Designing a nanobody against a DUF4936 protein

The target is a DUF4936 domain-containing protein from Burkholderiales. Its binding site is mostly helical, with adjoining loop residues, and mixes small alanines with larger nonpolar and charged side chains.

Target sequence: MQMSQQWFIYYRIRAEDQAEVIQAVRAFQSALCERWPGLMAQVLRRADRQSELLTLMETYEFEPDRVADDPAWSAGGLPRDIEHAALTLAPWLQSARHTEEFVPCV

Starting nanobody: QVQLQESGGGLVQPGGSLRLSCAASGSISSSYAMGWYRQAPGKQREPVAISVSEDLLIYAEPVKGRFTISRDNAQNKVYLQMNSLKPEDTAVYYCWLVNSRTLEQSWGQGTQVTVSS

The predicted pose of the binder on its target:
């Protein structure tokens, strides 16, 4: 049984910008997945009542054997690429990007 | 603060090409993300092509394969080569940069691109 490493990154945006921000996130997630074959990524929105601010969550998941083959998957390389790609969100961010790492329960 | 000026916009027929140029008036280092956004009438501004680093280029899906971003840090310029232009590409195109350390952003005044018969 393979246990995936997962990162969750969330932040606030203005609701009026939702479509543009999601398109931007999908664009950089596509670029990341091309650079890091086997990376799985998606963007989610918290289900909220109508509000001027929304919370988006990016998810990133990859097989643990990627780290064994290349430690850049968990330190330096991939995390840095994610952080740098997110600079494209600068025009829309209403909060810091908050990162949480989860692993499967044994 | 870096100031940005776009050039190279204009009127072009469908299928044609344009090359946009953006000159920065201040000092630019490799720590800047730089690129192009566009805004069509009645729509919000959207990213088109961003160079985050030489190895990480991000393209909006509708322009992939048709547009190519490049940058020249020595001359403080960024370029957008736009090929196979479509009427849907009609917009004001804005040069943009952000300092990755400070998160300060700069925008150009925009250059009009019109793709029409």

All structures and binding effects here are computed, not measured. Numbering runs sequentially along each chain, without an antibody scheme, and residues are the nanobody's unless marked as the target's. Each candidate is made from and compared with the template, the best design so far, which changes only when outperformed.

What does L56S+V98P do, given that Leu56 in CDR2 rests against target Ala31, Arg35 and Asp81, and Val98 in CDR3 against target Leu87? Predicted binding is far weaker, and no reliable complex emerges. Serine may offer too little nonpolar surface, or proline may distort CDR3.

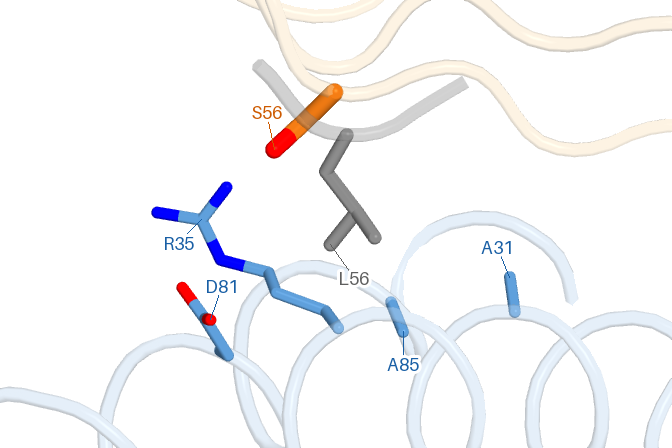
L56S overlaid on the earlier pose near target Ala31, Arg35 and Asp81, with the old side chain gray, the new one orange and target residues blue. Only one of the repeated predictions is pictured each time, with dashes for its possible hydrogen bonds; the text counts only contacts that most of the models share.

How about I50L+L56R, which replaces the same leucine along with Ile50, a CDR2 contact of target Thr88? This candidate underperforms badly in silico, and its placement is uncertain. Repulsion from target Arg35 is plausible, though the reshaped residue 50 could also matter.

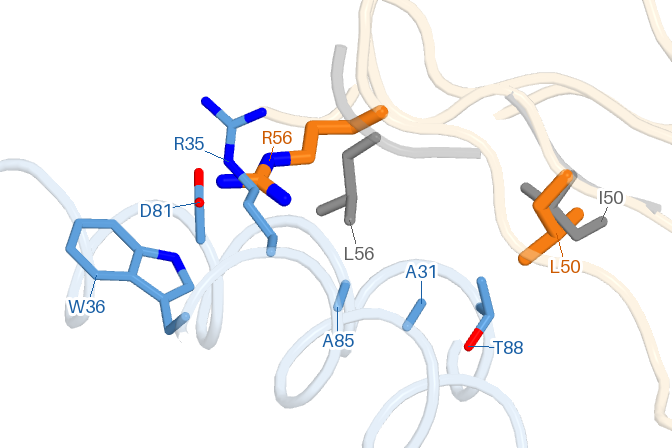
I50L+L56R overlaid on the earlier pose near target Arg35, Asp81 and Thr88.

What follows from Y59N+Q105D, when Tyr59 in CDR2 only grazes target Ala27, and Gln105 in CDR3 target Ala90 and Pro91? Predicted binding weakens. Asn59 keeps its faint contact and Asp105 has no lasting partner, but such marginal contacts explain little.

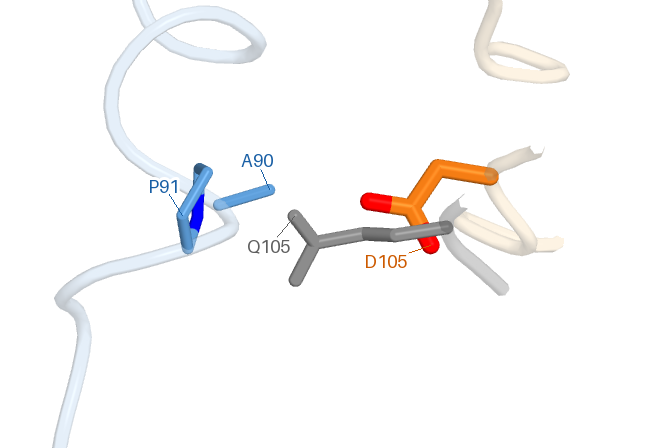
Q105D beside target Ala90 and Pro91.

How does S29L+L56F fare, changing the noncontacting Ser29 in CDR1 and the leucine beside target Ala31, Arg35 and Asp81? It outperforms the template in silico, and both substitutions carry forward. Phe56 keeps those partners and adds target Leu32 and Ala85, suggesting that its ring fills the space between helices more fully. Leu29 makes no lasting contact.

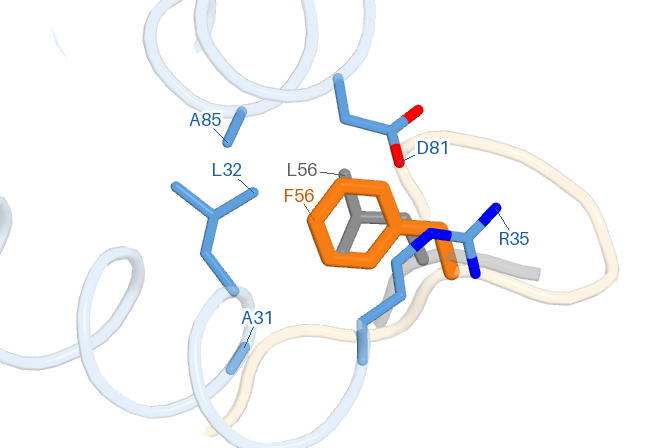
L56F among target Ala31, Leu32, Arg35, Asp81 and Ala85.

Asp55 in CDR2 holds target Arg35 by a salt bridge and a backbone hydrogen bond, while Ser100 in CDR3 brushes target Leu87. What should D55E+S100L do? Predicted binding hardly changes. Glu55 nearly lets go of the arginine, Leu100 meets target His84, and other contacts shift, so gains may offset losses.

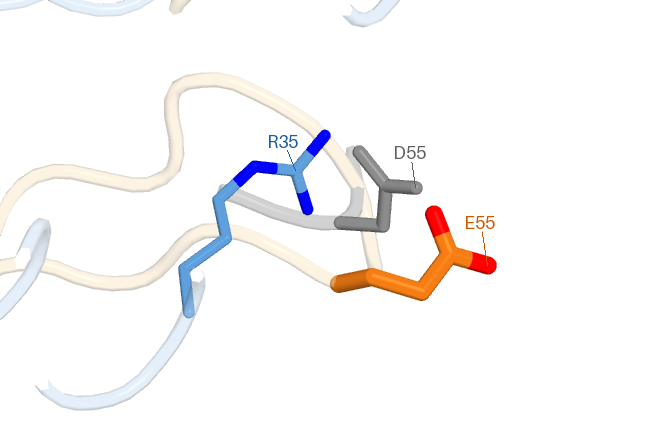
D55E beside target Arg35.

What if F56V puts valine in place of the ring lying against target Ala31, Leu32, Arg35, Asp81 and Ala85? Predicted binding is much weaker. Val56 reaches only target Arg35 and Asp81, and some framework contacts disappear. Valine is probably too short for the nonpolar part of this patch.

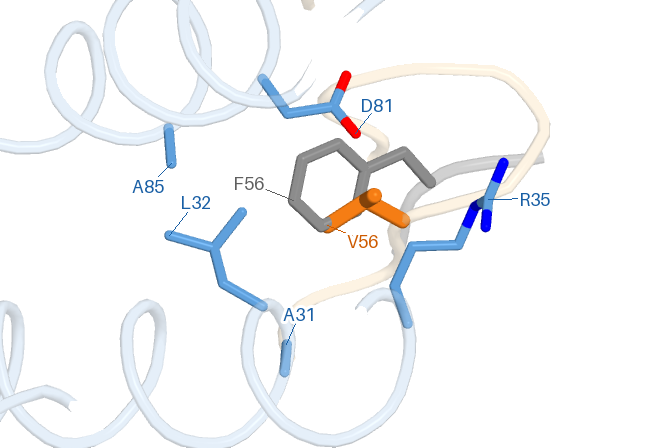
F56V among target Ala31, Leu32, Arg35, Asp81 and Ala85.

And F56L, which exchanges the same ring for leucine? It underperforms by a wide margin in silico. Leu56 keeps every partner except target Ala85, so reach or snugness seems to matter. Since Leu29 is still present, this points to phenylalanine as the source of the earlier gain.

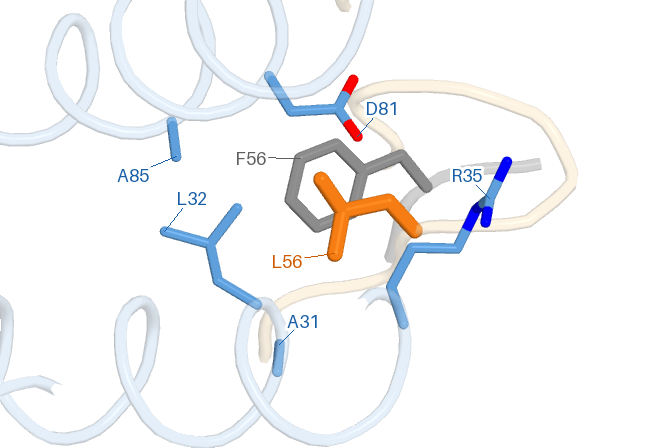
F56L among target Ala31, Leu32, Arg35, Asp81 and Ala85.

Ile58 in CDR2 sits against target Ala27, Phe28 and Ala85, while Gln105 now lies on target Ala90 and Pro91, hydrogen-bonding to the former's backbone. Where does I58L+Q105M lead? To weaker predicted binding. Leu58 loses target Ala27, Met105 loses the hydrogen bond, and some framework contacts go too. Either substitution could be responsible.

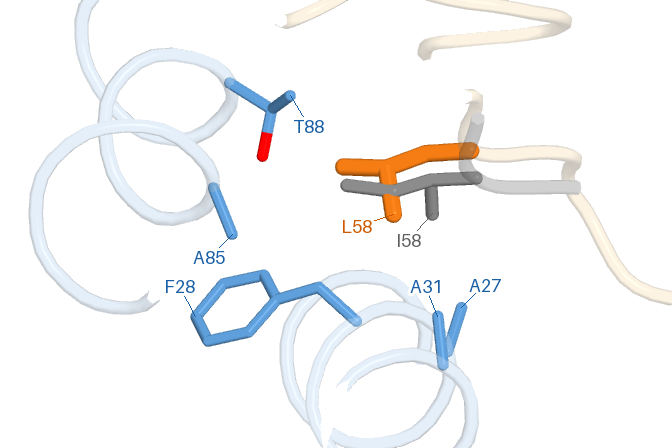
I58L near target Ala27, Phe28 and Ala85.

What about L103W, at a CDR3 leucine that just skims target Leu87? Predicted binding is stronger, and this becomes the template. Trp103 lies across target Ala86, Leu87, Ala90 and Leu93, and Ser100 also settles against target Leu87. The broad indole ring probably buries nonpolar surface that leucine leaves exposed.

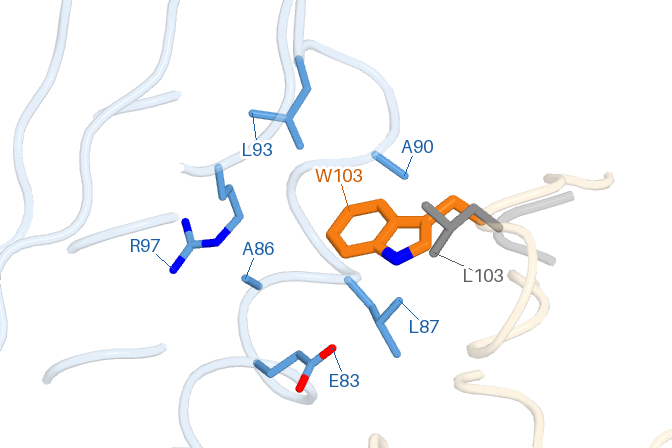
L103W near target Ala86, Leu87, Ala90 and Leu93.

Val52 in CDR2 contacts target His84, and Asn99 in CDR3 grazes target Leu87. How does V52I+N99Y compare? It outperforms in silico, so both substitutions join the template. Ile52 touches target Ala85 as well as His84, while Tyr99 stays peripheral, and Ala33 and Ser100 ease off target Leu87. Isoleucine's extra carbon may improve the fit, but the two effects are not separated.

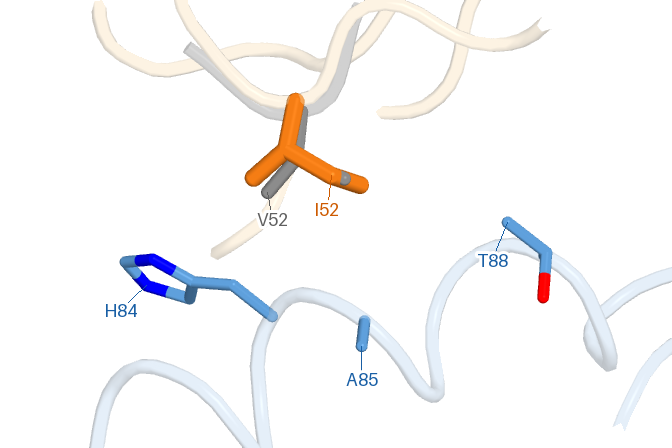
V52I near target His84, Ala85 and Thr88.

What happens with I52Y+W103F, which enlarges the residue on target His84 and Ala85 and shrinks the ring on target Ala86, Leu87, Ala90 and Leu93? Predicted binding is far weaker, with no dependable arrangement to inspect. Tyrosine may crowd the helix, phenylalanine may cover too little, or both.

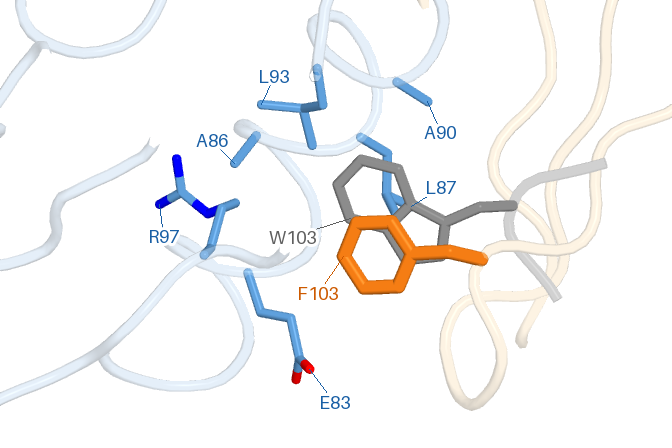
W103F near target Ala86, Leu87, Ala90 and Leu93.

How does S100N affect a design whose Ser100 lightly touches target His84 and Leu87? The candidate roughly matches the template in silico. Asn100 rests more firmly on target Leu87, apparently without adding much.

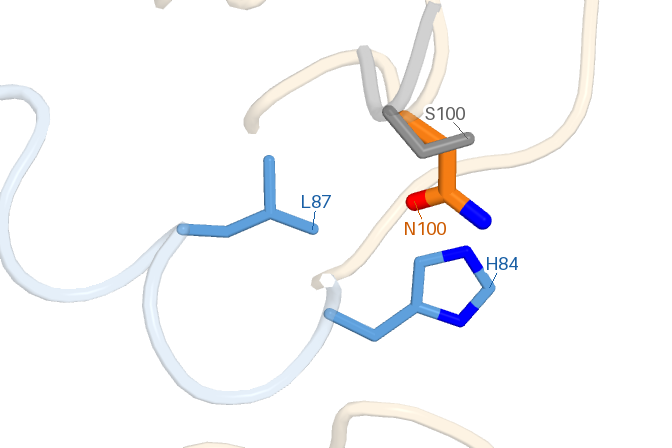
S100N beside target His84 and Leu87.

Ala33 in CDR1 skims target Leu87, and Phe56 now contacts target Leu32, Arg35, Asp81 and Ala85. What comes of A33G+F56L? It underperforms in silico. Gly33 has no stable partner, Leu56 retains only target Asp81 and Ala85, and Asp55 loses its salt bridge. Leucine again seems unable to span the patch, although glycine may contribute.

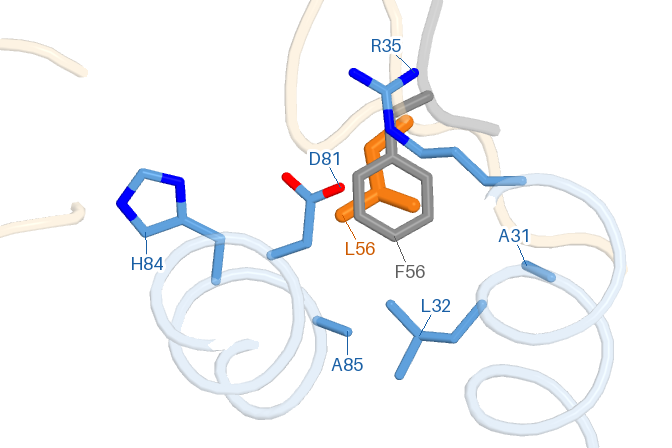
F56L among target Leu32, Arg35, Asp81 and Ala85.

And if F56R+I58T replaces that same phenylalanine together with Ile58, the partner of target Ala27, Phe28 and Ala85? Predicted binding is much weaker, and the nanobody cannot be placed with confidence. Polar side chains probably suit this largely nonpolar surface poorly, though neither can be blamed alone.

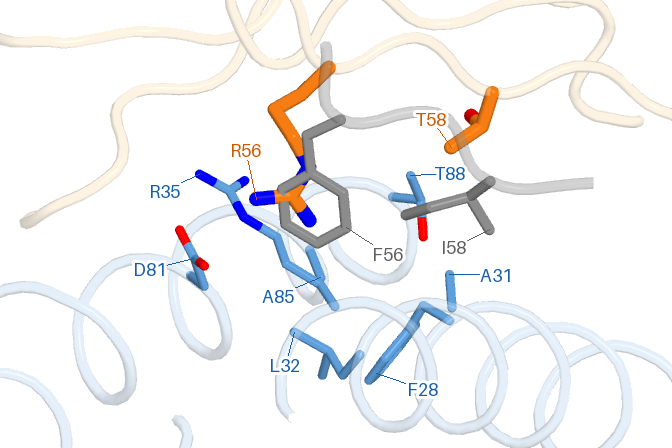
F56R+I58T near target Phe28, Leu32, Arg35 and Ala85.

What is the effect of I52V+Y59W, with Ile52 on target His84 and Ala85, and Tyr59 at the edge of target Ala27? The pair underperforms in silico. Val52 loses target Ala85, and Trp59 gains nothing. This fits a preference for isoleucine at 52 without isolating it.

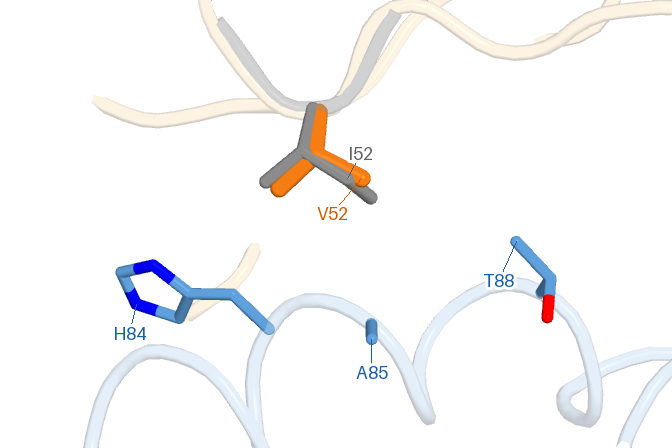
I52V near target His84, Ala85 and Thr88.

What does D55V do, removing the charge from a residue tied to target Arg35 by a salt bridge and a backbone hydrogen bond? Predicted binding stays about level. Val55 keeps only the backbone bond, suggesting that the salt bridge is dispensable.

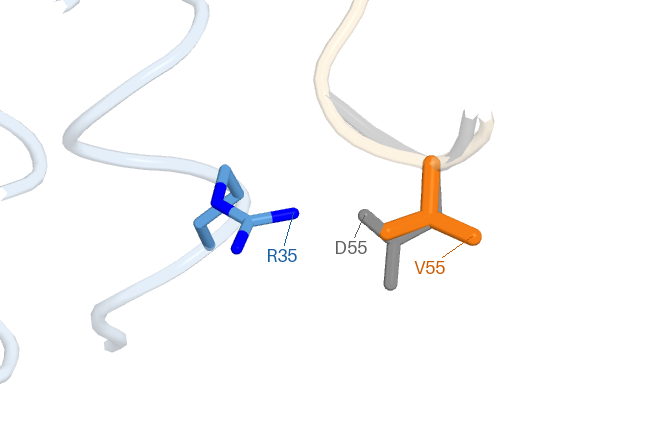
D55V beside target Arg35.

Tyr59 still brushes target Ala27, and Gln105 lies on target Ala90 and Pro91 with its hydrogen bond intact. How does Y59R+Q105Y turn out? Predicted binding is weaker. Arg59 remains marginal, Tyr105 keeps both partners but not the bond, and Trp96 gains target Pro91. The cost may lie in that bond or in a structural role of Tyr59 that the contacts do not reveal.

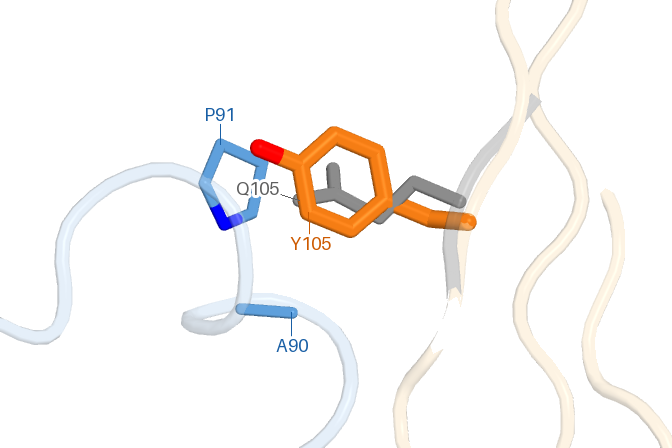
Q105Y beside target Ala90 and Pro91.

What of S100R+Q105E, which charges that same glutamine position and the one where serine grazes target His84 and Leu87? It performs much like the template in silico. Arg100 leans on both its neighbors, Glu105 stays on target Ala90 and Pro91 without the hydrogen bond, and Asp55 loses its salt bridge. Either those bonds matter little or Arg100 compensates.

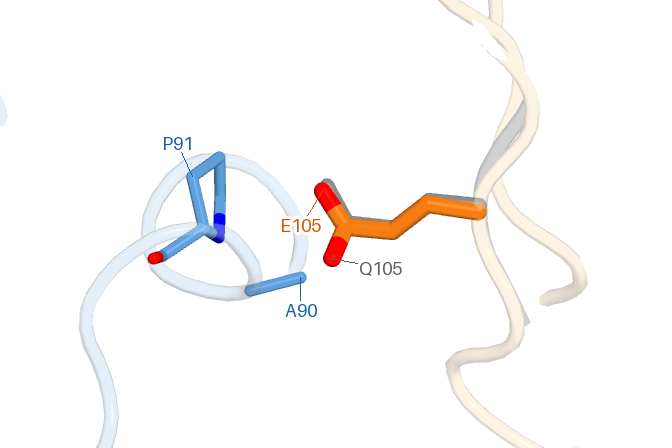
Q105E beside target Ala90 and Pro91.

The best design overall is S29L+V52I+L56F+N99Y+L103W, with a confidently modelled interface and far stronger predicted binding than the start.

Final nanobody: QVQLQESGGGLVQPGGSLRLSCAASGSILSSYAMGWYRQAPGKQREPVAISISEDFLIYAEPVKGRFTISRDNAQNKVYLQMNSLKPEDTAVYYCWLVYSRTWEQSWGQGTQVTVSS

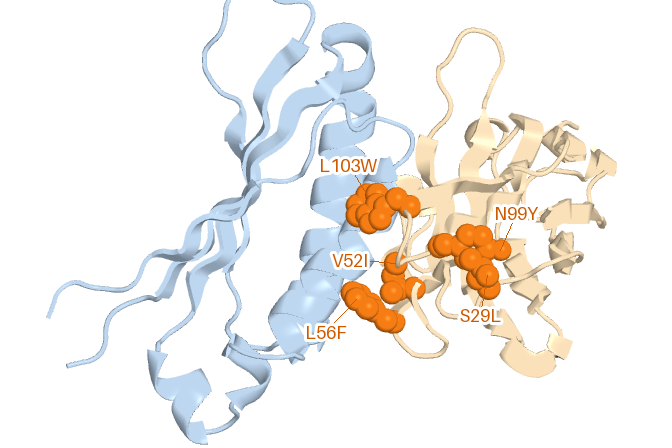
The final complex, with the target pale blue, the nanobody pale orange and side chains that differ from the start as orange spheres.

So what does this target want? Most clearly, the predictions favor broad aromatic side chains at two positions: Phe56 between target Leu32 and Ala85, and Trp103 over target Ala86, Leu87, Ala90 and Leu93. Paired substitutions suggest keeping isoleucine at 50, 52 and 58, and tyrosine at 59. Around these, the modelled interface uses untested contacts from Trp96, Val98 and framework residues Tyr37, Gln44, Pro47, Lys64 and Trp107.

Positions 55 and 100 tolerate varied side chains without predicted gain, glutamine is a reasonable choice at 105, and the value of Leu29 and Tyr99 is unresolved. The predictions argue against smaller residues at 56 and, less certainly, against polar residues at 56 or 58, a bulky ring at 52 and proline at 98.